Side-chain preferences of a minibinder directed at a UPF0310 protein

The target is the UPF0310 protein MTUNDRAET4_1527 from Hyphomicrobiales, possibly represented here by one domain. Its site spans helices and loops and mixes basic side chains with exposed tryptophans. The binder has 64 residues in three helices.

Target sequence: MTRYWIGVASRDHVKAAETGGFCQFCHGREARVRKLSAGDGVVYYSPRERMGEGALIRAFTAIGRVRPGTACHAEQSGCFHPWRRDIDYQPTKEAPITPLLGQLSFSRENQNWGWLMRQGFFEITQADFDTIAIAMEYRFPSQQSINSQTNGAIPTEIG

Starting binder: DDDEEEEAFFAGGQYYYNQLLAGNISFSEFRRIASREAPPSFTPEEFRELMDETEEDFLEFLAQ

This is the structural model for those sequences.
Amino acid sequence: MTRYWIGVASRDHVKAAETGGFCQFCHGREARVRKLSAGDGVVYYSPRERMGEGALIRAFTAIGRVRPGTACHAEQSGCFHPWRRDIDYQPTKEAPITPLLGQLSFSRENQNWGWLMRQGFFEITQADFDTIAIAMEYRFPSQQSINSQTNGAIPTEIG
Amino acid sequence: DDDEEEEAFFAGGQYYYNQLLAGNISFSEFRRIASREAPPSFTPEEFRELMDETEEDFLEFLAQ
């Protein structure tokens, strides 16, 4: 059964990951990457342009599907070992979250959704994914030909 | 597993975050509680970043 996920990262990190064709978890959270299965929907929420003092974005900034394959481990000097999974990102519009807060199941009756976002990664319903996808103008024009593969580059920068 | 501990931390924190938004506790009190409840899997840097970002979210909430 296909699962759907929100990841949370600053917009600059999301755009780097989108260019590289992957998602990653900067604090070495291998277990998070291992939960992803091929075909799962992933959408990134960005609270800010950059970590810390960056401009407020408060928008969904990238969306795609998990590609066939497995998690890969980027090796770096020292103790930092990010885990990545390849994502087939689709070019879409970014969608502000504020107009969607009354529709999304995790926010429509709860003011604490900001705290939920601080988990950095969590599962959402297909209905919520679809709501966000529609707002981003997401399309799957080639659903019948989903076997295409694109290997992402493994960038060395880690936020 | 570490992911389950973090999930439990955020679930437990919802009560205190709601108290913060309601004005029943200060951000300093929220931070103190979160510091005690943080799982061992959080590095000091991860916890500091979480608190800084959460405080910014709270200040934005107050400004509305």

All structures and changes in binding described here come from computation, not measurement. Each trial alters the current lead, the best design up to that point, and is compared with it.

The first trial, S28A, concerns a serine in the binder's second helix with no steady target contact. No net effect on binding is predicted. Alanine likewise makes no lasting contact, so the hydroxyl appears dispensable.

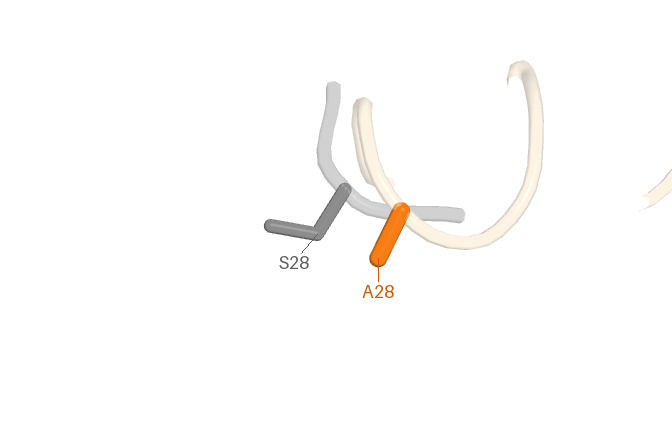
S28A, with no target residue near enough to draw; close-ups show the old side chain in gray, the new in orange and target residues in blue. Dashes in these pictures mark polar contacts in a single prediction; the description keeps to bonds found in a majority of the models.

Y17L replaces a first-helix tyrosine lying against the target's N112 and W115. The modelled variant is seemingly a weaker binder. Leucine reaches the same partners, but probably covers them less well than a flat ring.

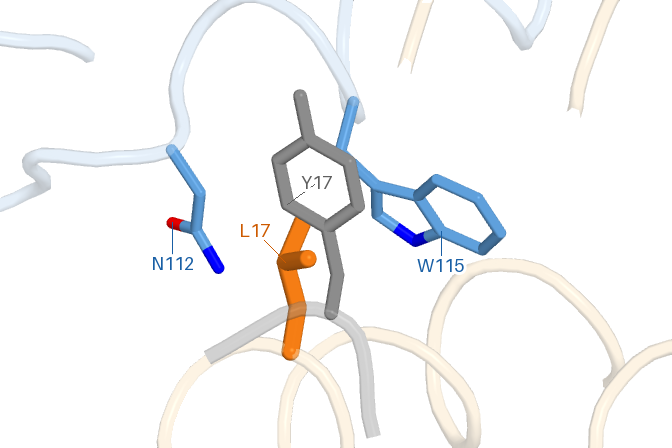
Y17L beside target N112 and W115.

F10H alters a first-helix residue that hydrogen-bonds through its backbone to the target's W115 and packs against W115, R118 and Q119. Predicted binding falls. Histidine keeps the hydrogen bond but packs only against Q119, suggesting that its smaller, more polar ring fills this space poorly.

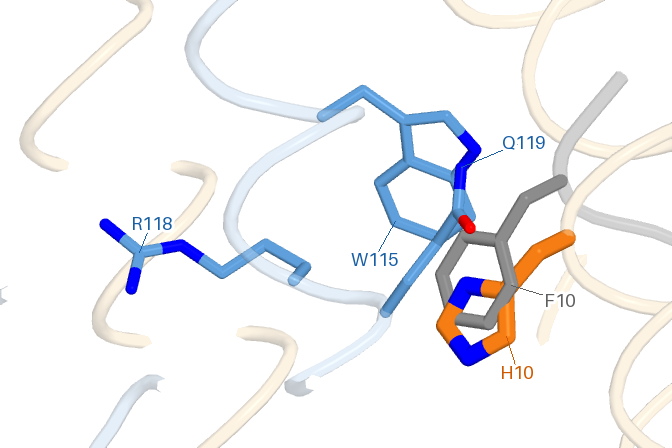
F10H with target W115, R118 and Q119.

D3G removes an aspartate near the start of the first helix that forms salt bridges with the target's R32 and K35. The computed result is impaired binding. Glycine makes no steady contact, and either the missing charge or a looser helix could be responsible.

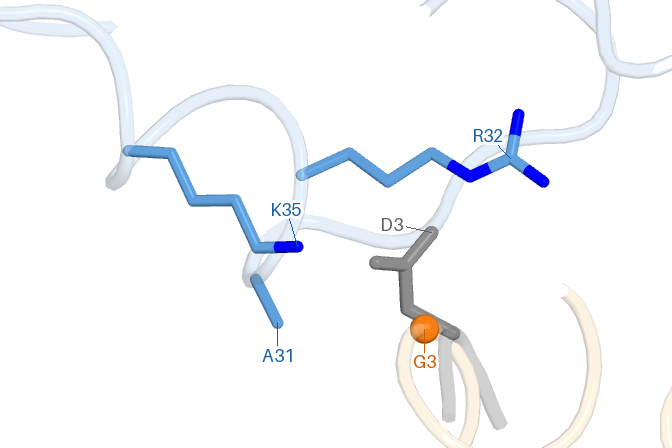
D3G near target A31, R32 and K35.

In the second helix, F30R replaces a phenylalanine resting on the target's W115. This variant appears a far weaker binder in the model. No reliable bound arrangement emerges, plausibly because a charge disrupts the hydrophobic surface around the tryptophan, or the binder's own core.

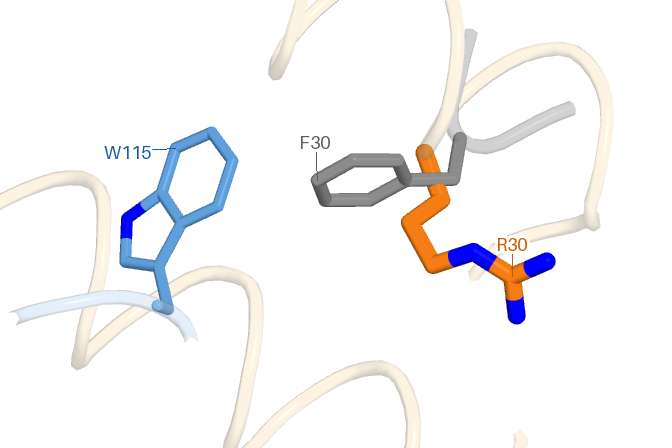
F30R overlaid on the earlier design's pose, with target W115.

E53D shortens a third-helix glutamate that packs against the target's R118 and pairs with its charge. Predicted binding stays about level. Aspartate preserves both interactions, so either length of acid seems to serve. The starting design remains the current lead.

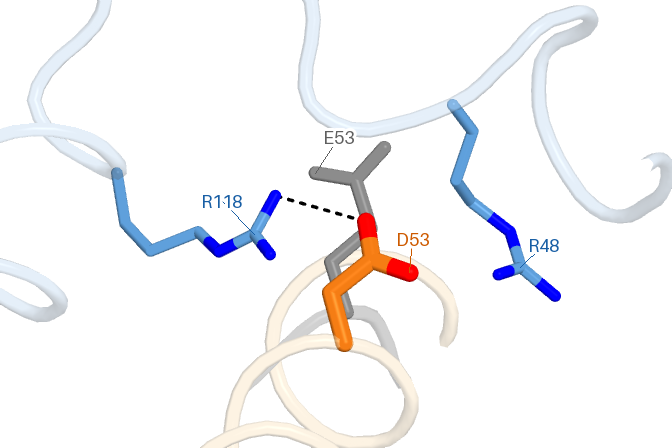
E53D with target R48 and R118.

Further along that helix, E60F replaces a glutamate that forms a salt bridge with the target's R48 and touches its L56. Enhanced binding is predicted. The ring settles against the target's R58 and W113, while the binder's F61 now meets target Q111. Aromatic packing apparently outweighs the lost salt bridges, both here and at the binder's D3. This variant becomes the current lead.

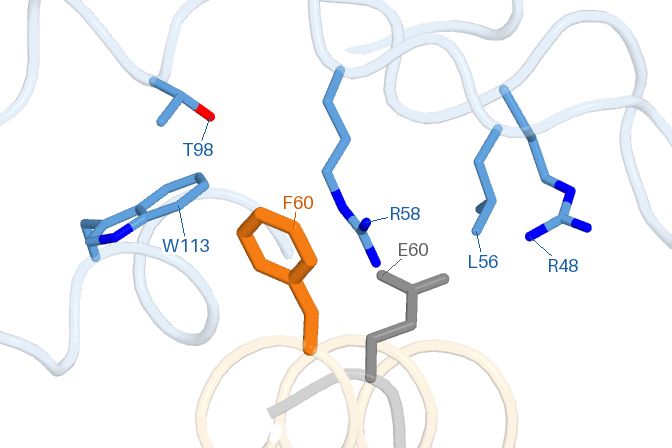
E60F among target R48, L56, R58, T98 and W113.

F61Y adds a hydroxyl to the neighbouring ring, which lies against the target's Q111. As modelled, the variant binds far more weakly. Tyrosine still touches Q111, and the contacts do not explain the loss.

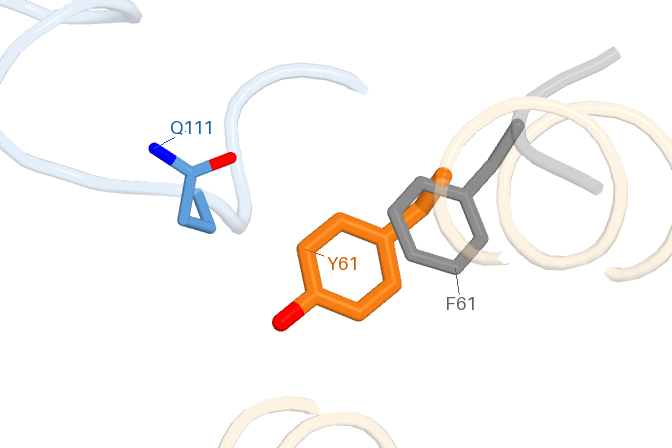
F61Y beside target Q111.

E49Y changes a third-helix glutamate that only grazes the target's M51. Predicted binding rises. Tyrosine lies against the target's M51 and G52, probably because a broad ring can cover the backbone that glycine leaves exposed. Although the binder's E53 loses its salt bridge to target R118, the substitution joins E60F in the current lead.

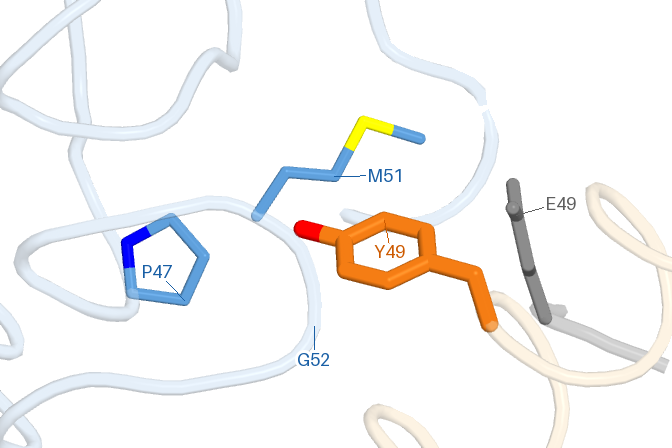
E49Y with target P47, M51 and G52.

F10Y returns to the phenylalanine that contacts the target's W115, R118 and Q119. The computed effect on binding is negligible. Tyrosine retains these contacts and adds a hydrogen bond to the backbone of R118, without evident benefit. Taken with F10H, this suggests that the six-membered ring is what matters. The lead keeps phenylalanine.

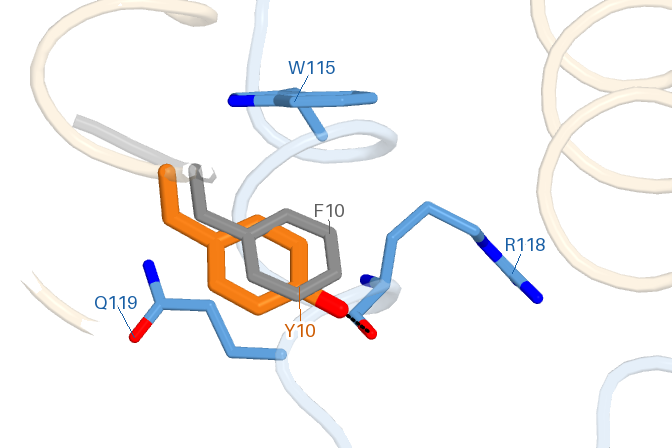
F10Y with target W115, R118 and Q119.

F60A removes the ring that meets the target's R58 and W113. The modelled variant is seemingly a much weaker binder. Alanine scarcely reaches R58 and the binder shifts on the target, with its F61 now against W113. The ring at position 60 therefore seems to anchor this end of the interface.

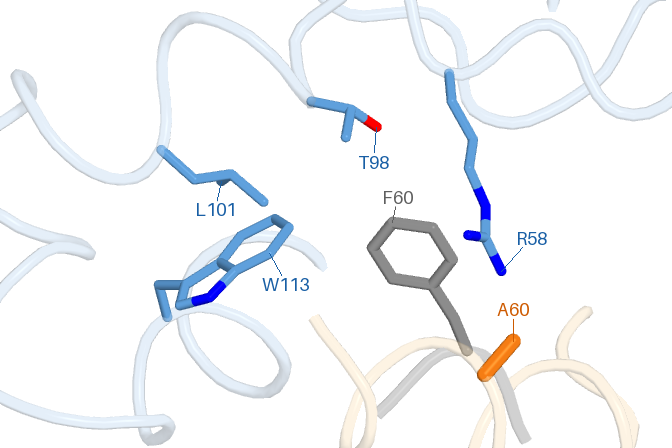
F60A among target R58, T98, L101 and W113.

D2L replaces a first-helix aspartate that, in the current lead, packs and forms a salt bridge with the target's R29. Predicted binding is essentially flat. Leucine merely brushes the target's H27. The lost pairing may matter little because other binder acids lie nearby, and the substitution is not retained.

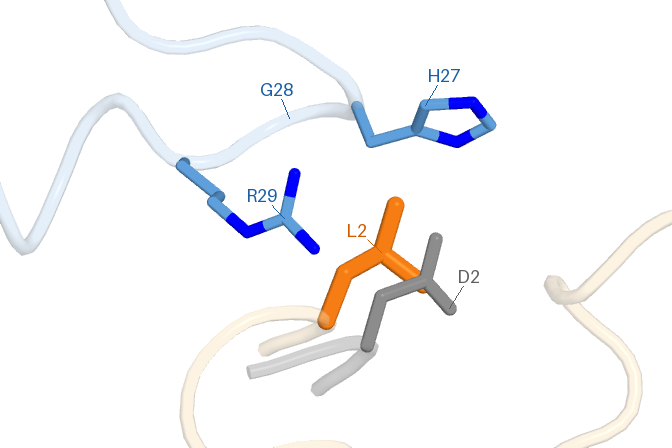
D2L near target H27, G28 and R29.

L50E puts an acid in place of a third-helix leucine packed against the target's R118. Impaired binding is predicted. Glutamate does form a salt bridge with R118, but this apparently fails to compensate for the lost nonpolar packing.

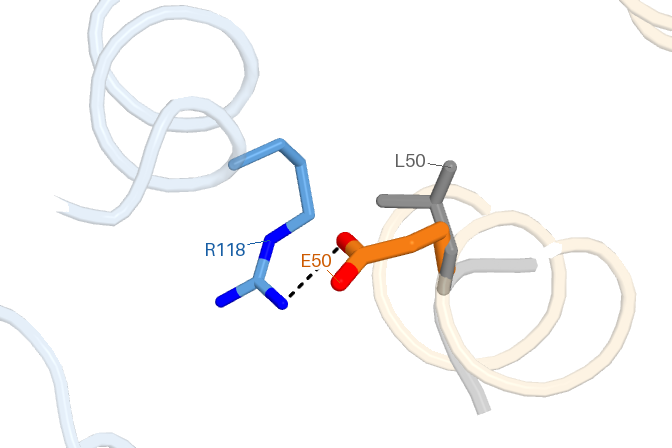
L50E beside target R118.

E46A truncates a third-helix glutamate that rests against the target's H27 and hydrogen-bonds to it. The variant is expected to bind more weakly. Alanine makes no steady contact, and the binder's E6 also loses its hydrogen bond to H27. Since that second bond also disappears harmlessly with F10Y and D2L, the glutamate's own contact is the likelier cause.

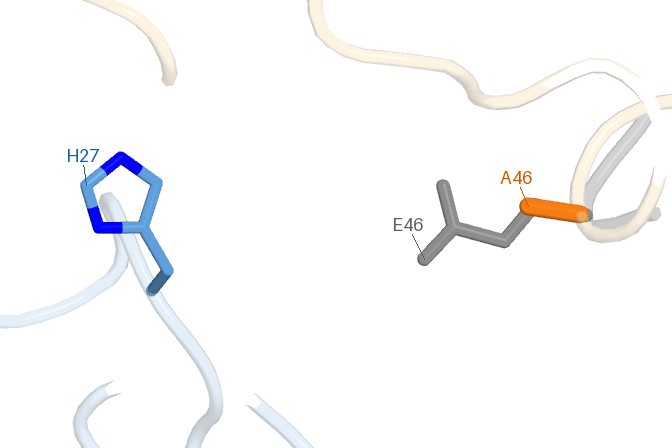
E46A beside target H27.

L50D again replaces the leucine on the target's R118, now with a shorter acid. Predicted binding drops sharply. The model finds no dependable placement for the binder. Both acids sacrifice hydrophobic surface, and aspartate may fare worse because it holds its charge nearer the backbone and suits helices less well.

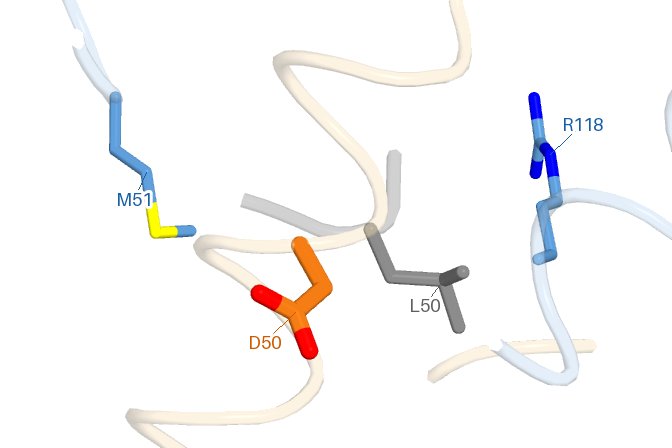
L50D with target M51 and R118.

Y49V exchanges the ring lying on the target's M51 and G52 for a small branched side chain. The computed consequence is weaker binding. Valine has no steady target contact, which suggests that hydrophobicity without reach is insufficient here.

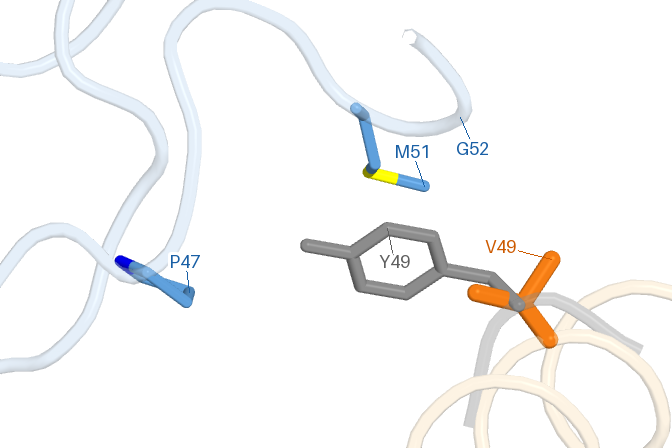
Y49V near target P47, M51 and G52.

E53M removes the charge from a glutamate that now packs against the target's R48 and R118 and forms a salt bridge with R48. The modelled variant appears a far weaker binder. No convincing complex is obtained. Since aspartate was tolerated in the starting design, negative charge between these arginines probably matters more than length.

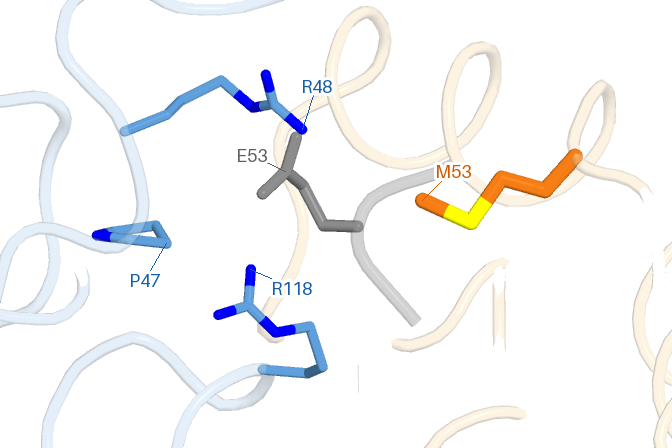
E53M overlaid on the earlier design's pose, with target P47, R48 and R118.

The best design overall is E49Y+E60F, predicted to bind far better than the starting design, with a confidently modelled interface.

Final binder: DDDEEEEAFFAGGQYYYNQLLAGNISFSEFRRIASREAPPSFTPEEFRYLMDETEEDFLFFLAQ

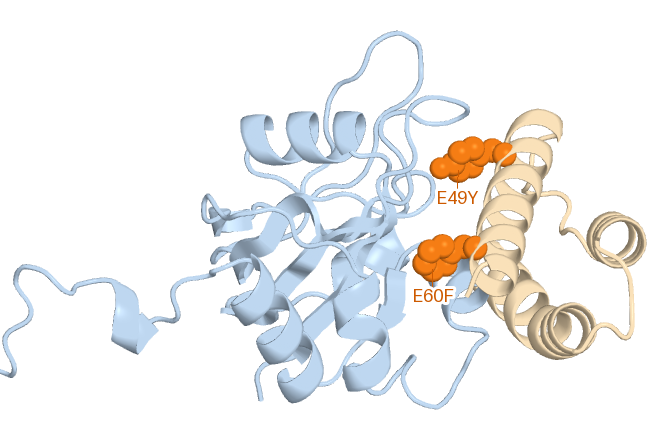
The final complex, with the target pale blue, the binder pale orange and side chains that differ from the start as orange spheres.

The predictions favor a binder that surrounds the target's W115 with aromatic side chains: phenylalanine or tyrosine at binder position 10, tyrosine at 17 and phenylalanine at 30. Along the third helix they favor phenylalanine at 60 against the target's R58 and W113, tyrosine at 49 over its M51 and G52, and phenylalanine rather than tyrosine at 61. Acids are preferred at binder position 53, between the target's R48 and R118, at 46 beside its H27, and probably at 3 near its R32. Binder positions 2 and 28 tolerate the substitutions tried.

The changes to avoid, on these predictions, are shrinking the interface rings, removing the acid at 53, and introducing charge at hydrophobic positions 30 and 50. Although the site is rich in arginine, an available salt bridge is not always the best choice: the models prefer leucine at 50 and phenylalanine at 60 to glutamates that form one.